# Side-chain chemistry at a CHY-type domain interface

The site considered here posed a problem of mixed chemistry: aromatic and aliphatic side chains lay among charged and polar groups, spread across short helices and loops. A binder had to cover the nonpolar surface while finding partners for the polar groups it buried. The target was a CHY-type domain-containing protein from the Terrabacteria group, and the binder was a 70-residue miniprotein with two helices and a C-terminal tail. All structures and binding effects were computed, not measured.

Target sequence: MADSAANVQYIKVFGVGVYGVEVDSQTRCRHYRQLIDVIAIKCSCCERYYPCFQCHQELTGRAPQVWPAAPDAEPAVLCGVCGHQLRASDYLQAHNCPKCQALFNPGCKAHKELYFEV

Starting binder: NEEEEFLIVKEMYEIIKTIYHRALSLIKSGEAKSEKAKRFFKRIKKIKEMIWEKYALMLMKRYENDPNAQ

Here is the predicted structure of the unmutated complex.
Amino acid sequence: MADSAANVQYIKVFGVGVYGVEVDSQTRCRHYRQLIDVIAIKCSCCERYYPCFQCHQELTGRAPQVWPAAPDAEPAVLCGVCGHQLRASDYLQAHNCPKCQALFNPGCKAHKELYFEV
Amino acid sequence: NEEEEFLIVKEMYEIIKTIYHRALSLIKSGEAKSEKAKRFFKRIKKIKEMIWEKYALMLMKRYENDPNAQ
């Protein structure tokens, strides 16, 4: 049966809210739907999680605001598989979720400058 | 041209980031505590946000056709 994520713009992942465009239960979106596209990133302007910068732009009309990558900053990366929240600094050094071992898309780190202040 | 504009805006953002974080450090340490200093810090923060908006739109344009990564 077809995925019912069409028109879904808000979900909860283990009680954590995620805003996006055609968001599935593990935080994939219209723009990035690979099996390993399982993160959402918090925007500092609104403190909301979005799967990607395109979701943020489509829903708000604005570019995302970067989150601090300092080791003492609050968590800003959500694992869509298990709901674990990571600090940006820990996410940038991780290939897998430290809680559930789900693989993170390694290519996303090439775009880190749009999400984190590095 | 577009590449030159991108590199200029990127450099502007790196510069304002440096200024912002130095100003923030002075506020946090208590070395800059006057109301005038705090208003100046707010101005720096606003300028940083404005430059970021322009730079971020350029980055988004560069990244939006990468189907393999967020």

Each variant was made from, and compared with, the best design so far, called the current lead. All edits were to the binder.

## 1. A56->F, M60->Y and Y63->Q

In helix 2, A56 grazed target A63 and L114, M60 lay against target F53, Q57, A63 and L114, and Y63 against target F53, H111 and L114. Editing all three was predicted to destabilize the complex severely. F56 packed broadly, but Y60 kept only target F53, and Q63 only target H111, now with a hydrogen bond. The added bulk may have crowded this patch, although no edit was isolated.

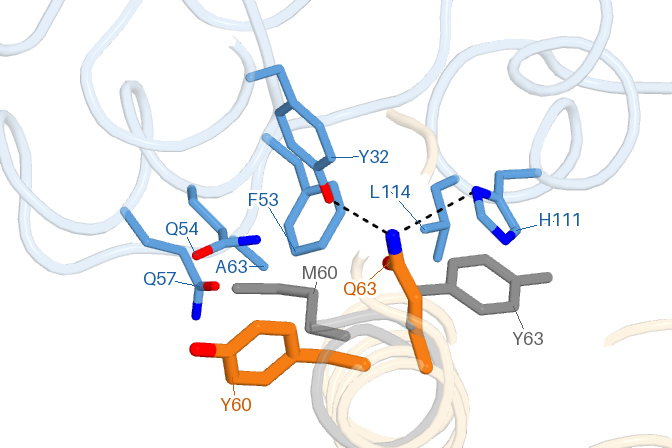
Y63->Q and M60->Y near target F53, H111 and L114, with old side chains gray, new ones orange and target residues blue. These views use one predicted model apiece and draw its polar contacts as dashes; only those that persist from model to model count as bonds in the text.

## 2. Q70->P

The terminal Q70 rested on target Y32, C52 and C108 and hydrogen-bonded to target I39, P51, H111 and Y115. Proline gave a better predicted binder and was carried forward. It retained packing on target Y32 and C108 and the backbone bond to target H111. Its ring may have stiffened the tail enough to outweigh the lost polar contacts.

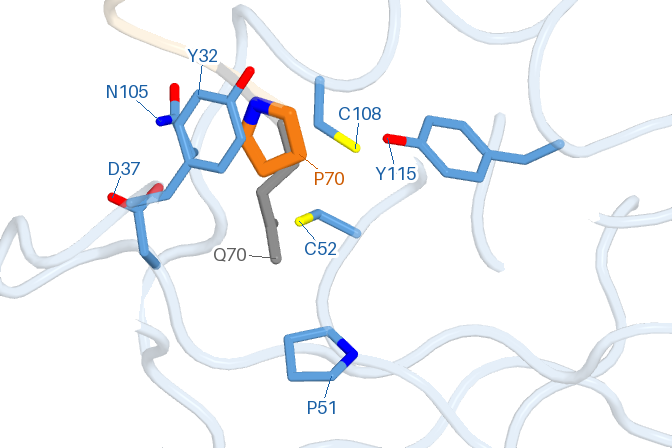
Q70->P beside target Y32, C52 and C108.

## 3. K17->Y

K17, in helix 1, lay along target E117 and hydrogen-bonded to the backbone of target V118. Tyrosine was predicted to diminish binding sharply, and the variant could not be placed reliably on the target. A flexible cation probably suited this acidic end of the target better than a neutral ring.

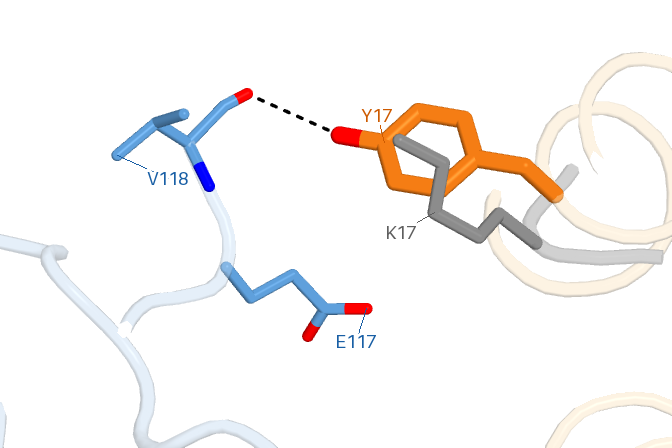
K17->Y near target E117 and V118.

## 4. E64->K

E64, in helix 2, had no persistent partner on the target. Reversing its charge left predicted binding essentially unchanged. Lysine found no partner either, and the current lead stood.

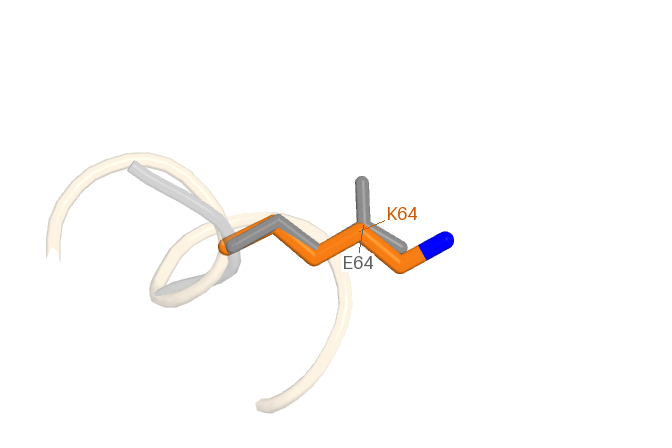
E64->K, with no target residue close enough to draw.

## 5. A69->G

In the tail, A69 touched target G107 and made backbone hydrogen bonds to target Y32 and H111. Glycine was expected to leave affinity about the same and was not adopted. The contact with target G107 vanished but both bonds survived, suggesting that the main chain mattered more than the methyl group.

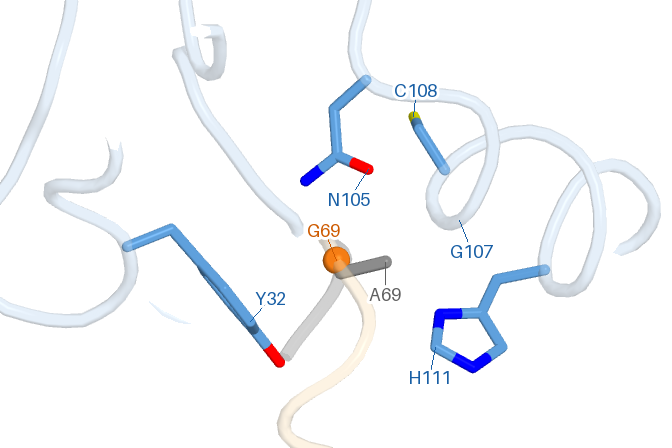
A69->G among target Y32, G107 and H111.

## 6. H21->Y

H21, in helix 1, hydrogen-bonded to target E117. Tyrosine made neither a better nor a poorer predicted binder, so histidine stayed. The new ring kept the bond and added packing on target E117, but binder Y55 lost its hold on target E113, perhaps cancelling any gain.

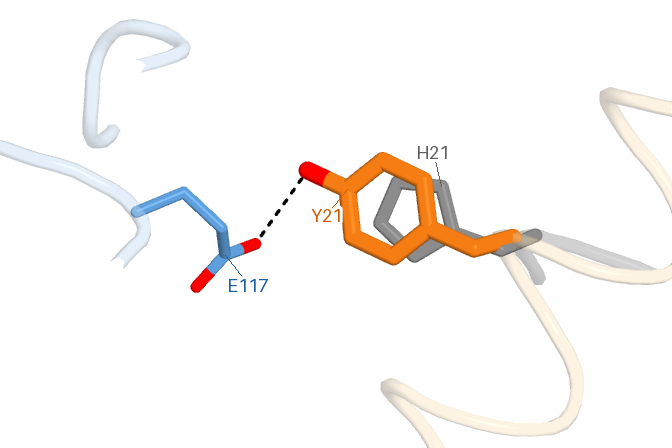
H21->Y beside target E117.

## 7. E49->S, W52->Y and P70->E

In helix 2, E49 touched target Q65, while W52 covered target Q65, V66 and L114 and bonded to the backbone of target P64. P70 sat on target Y32 and C108. The three edits were expected to reduce affinity greatly. S49 and Y52 formed new hydrogen bonds, but E70 lost its footing and the binder shifted. Release of the tail was a plausible, though unisolated, cause.

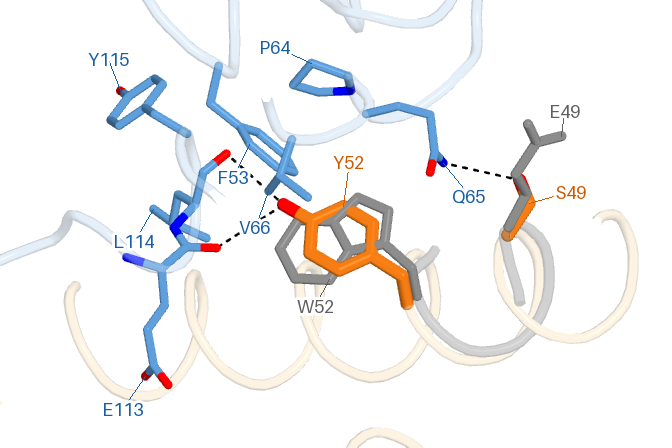
W52->Y and E49->S near target Q65, V66 and L114.

## 8. L59->A

L59, in helix 2, packed against target E113 and L114. Shortening it to alanine was predicted to destabilize the complex. A59 only brushed target L114, so the edit probably left hydrophobic surface uncovered.

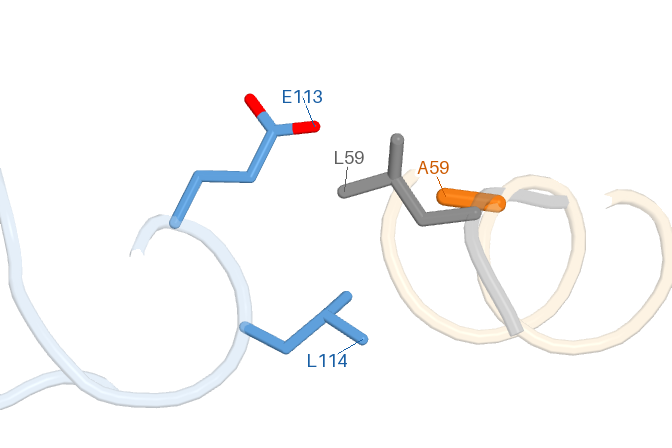
L59->A facing target E113 and L114.

## 9. Y13->W

Y13, in helix 1, made only glancing contact with target V66 and E117. With tryptophan, predicted binding held level, and the edit was not kept. The larger ring settled on target V66 while binder Y55 lost its packing on target E113, possibly an even exchange.

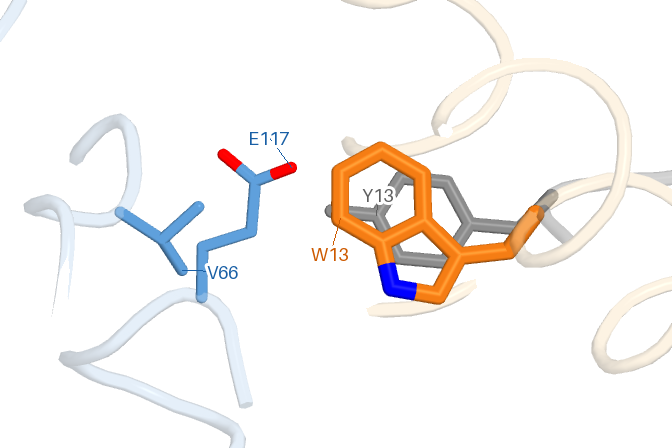
Y13->W near target V66 and E117.

## 10. M60->H

In the current lead, M60 lay against target F53, Q54 and L114. Histidine had no appreciable effect on predicted stability, and methionine remained. The imidazole reached the same residues, suggesting that covering them did not require a wholly nonpolar side chain.

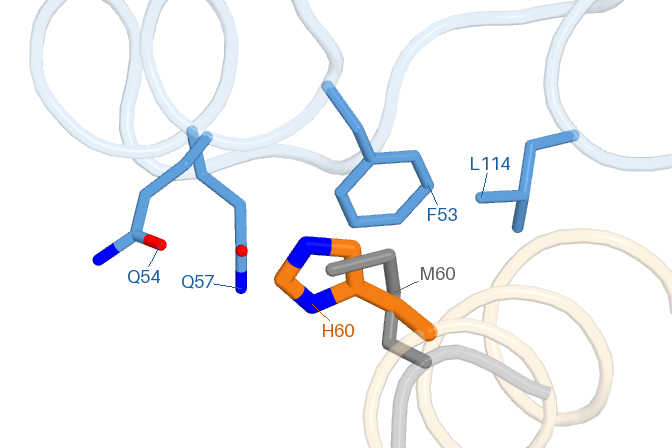
M60->H against target F53, Q54 and L114.

## 11. Y13->L, K46->R and E53->M

Y13 skimmed target V66 and E117. In helix 2, K46 lay near the like-charged target R62, with which binder E53 formed a salt bridge. This variant was a far poorer predicted binder. L13 and R46 made no lasting contact, and M53 packed on target R62 and A63 without pairing the charge. Binder K48 also lost its bridge to target E117. The broken ion pairs offered a likely explanation, though no single edit could be blamed.

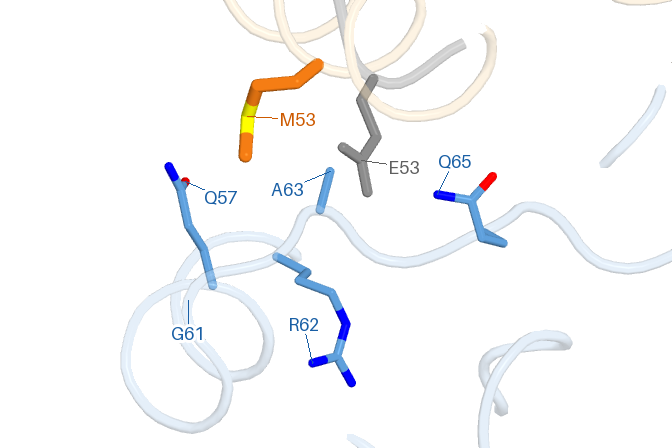
E53->M beside target R62 and A63.

## 12. Y13->K, E49->L and A69->T

Y13 lay at the fringe of target V66 and E117, E49 touched target Q65, and A69 met target Y32, G107 and H111. Together, these edits were predicted to diminish binding drastically. No dependable binding arrangement emerged, so contacts could not explain the loss.

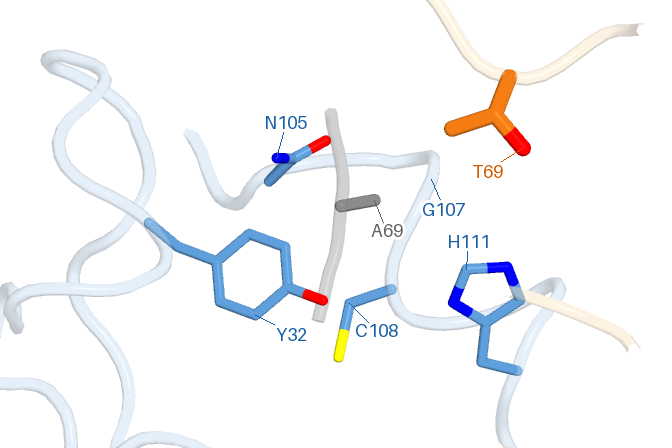
A69->T near target Y32, G107 and H111, with the variant laid onto the earlier design's pose.

## 13. K48->E

K48, in helix 2, formed a salt bridge with target E117. Glutamate was expected to reduce affinity steeply. It merely grazed target Q65, while binder K17 lost its packing on target E117 and binder E53 its bridge to target R62. Repulsion between the carboxylates probably disturbed the surrounding interface.

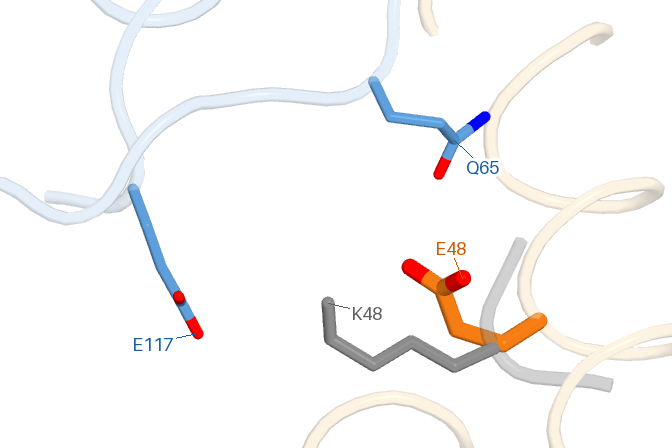
K48->E near target Q65 and E117.

## 14. Y63->V

In the current lead, Y63 rested on target H111 and L114. Predicted affinity scarcely moved with valine, which was not retained. It touched both residues too, implying that a small hydrophobic group sufficed.

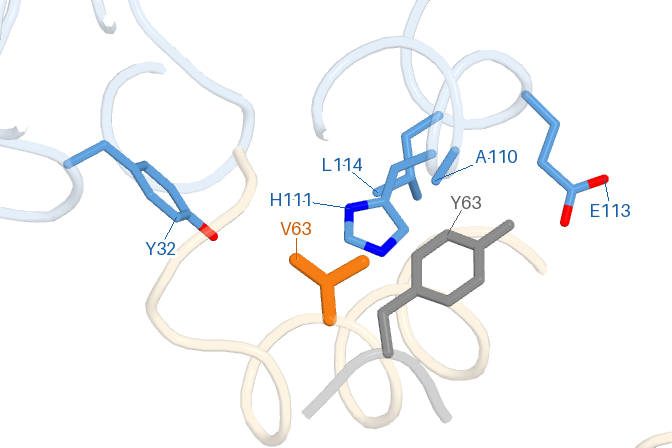
Y63->V against target H111 and L114.

## 15. E11->R, E31->I and W52->Q

E11, in helix 1, and E31, in the loop between the helices, had no regular target partners. W52 spanned target P64, Q65, V66 and L114. The combination was predicted to boost binding and became the current lead. R11 and I31 stayed clear of the target, Q52 kept only target V66, and binder E53 gained a bond to the backbone of target A63. These contacts did not readily explain the gain, and no edit could be credited alone.

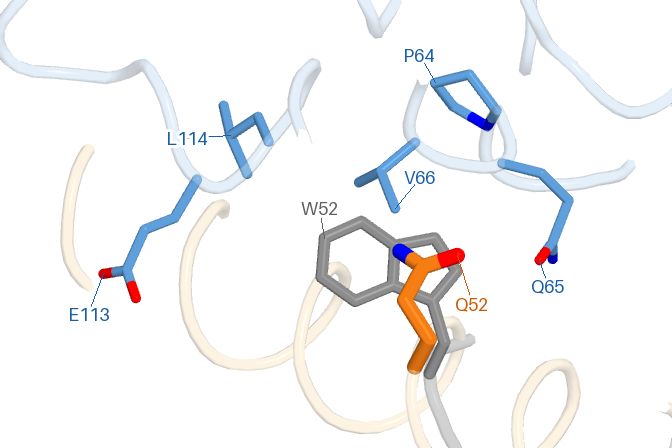
W52->Q near target P64, Q65, V66 and L114.

## 16. M12->E, F41->L and A69->G

M12, in helix 1, and F41, in helix 2, made no sustained target contact, whereas A69 touched target G107 and bonded to target Y32 and H111. The predicted complex was about as stable after these edits, and none was adopted. E12 and L41 remained out of contact, and glycine again preserved the backbone bonds that seemed to matter here.

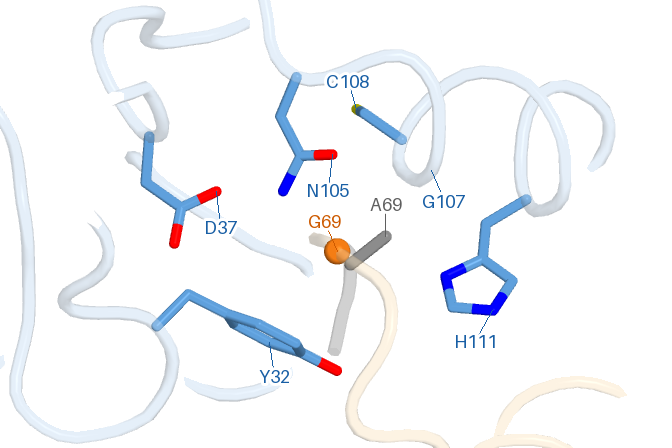
A69->G near target Y32, G107 and H111.

## 17. Y55->T, L59->H and P70->L

Y55, in helix 2, hydrogen-bonded to and packed on target E113, L59 covered target E113 and L114, and P70 lay on target Y32 and C108. A much poorer predicted binder resulted from the three edits. L70 extended its packing to target C52 and Y115, and H59 bonded to target H111 while still touching target L114. However, neither T55 nor H59 held target E113. That loss, or a more flexible tail, may have outweighed the additions.

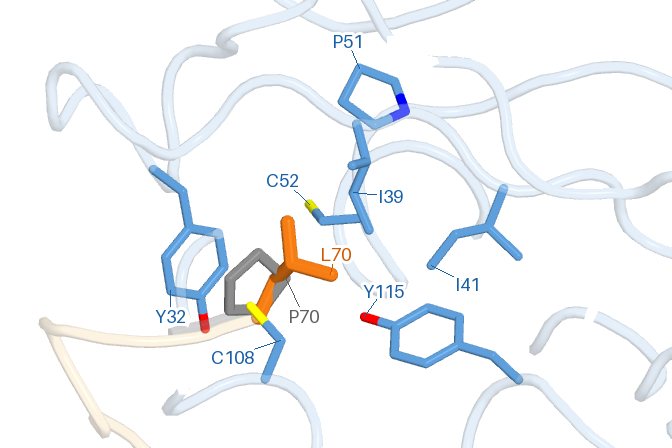
P70->L among target Y32, C52, C108 and Y115.

## 18. K48->F

K48 still paired with target E117. Phenylalanine was predicted to destabilize the complex, and its ring hardly reached that glutamate. The penalty was milder than for K48->E, consistent with removing an attraction without introducing a repulsion.

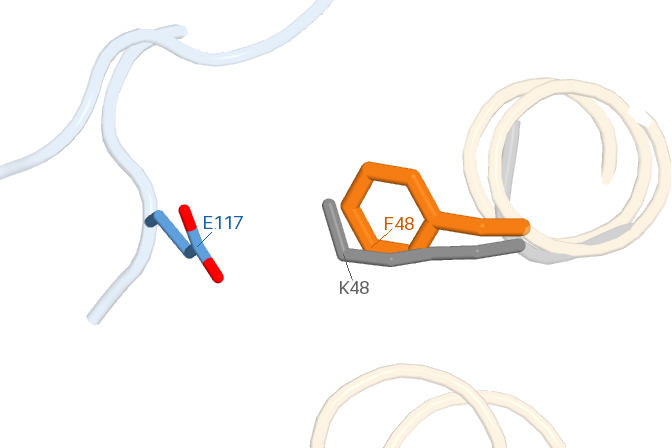
K48->F near target E117.

## 19. D66->E

D66, in the tail, packed against target H111. Lengthening it to glutamate was expected to enhance affinity, and the edit was kept. E66 made a backbone hydrogen bond to target H111, and binder P67 settled onto target G107, A110 and H111. Since the charge was unchanged, better seating of the tail was the likely reason.

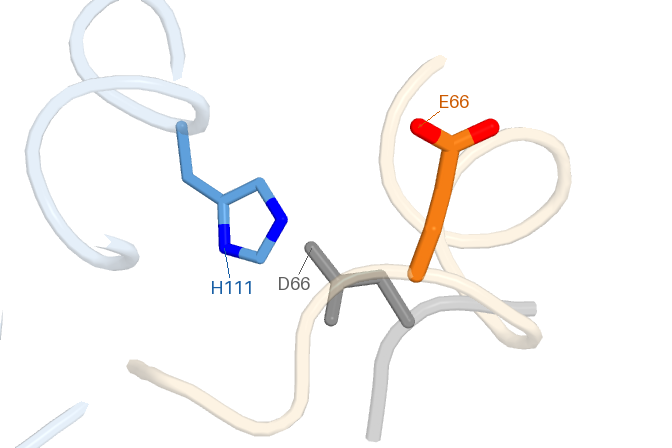
D66->E beside target H111.

## The best design and what the target favored

The best design carried Q70->P, E11->R, E31->I, W52->Q and D66->E. It was a far better predicted binder than the starting design, with a confidently modelled interface.

Final binder: NEEEEFLIVKRMYEIIKTIYHRALSLIKSGIAKSEKAKRFFKRIKKIKEMIQEKYALMLMKRYENEPNAP

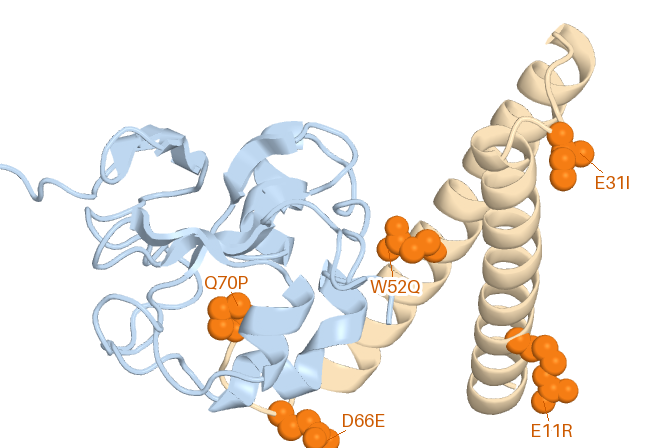
The final complex, with the target pale blue, the binder pale orange and side chains that differ from the start as orange spheres.

The predictions favored positive charge around target E117 and V118, supplied by lysines at binder positions 17 and 48, with a hydrogen-bonding ring at 21. On weaker evidence from combined edits, they also favored glutamate at binder position 53, opposite target R62, and tyrosine at 55, against target E113.

Across target F53, H111 and L114, they favored moderate side chains on helix 2: leucine at binder position 59, methionine or histidine at 60, and tyrosine or valine at 63. Binder position 52 did not need an aromatic ring. The tail fared best with glutamate at 66, alanine or glycine at 69 and proline at 70, lying against target Y32, C108 and H111.

The computed results argued against an acid at binder position 48, aromatic replacements for either lysine, and truncation of binder L59. Additional contacts did not in themselves improve predicted binding, particularly when an ion pair or an established packing interaction was lost in exchange.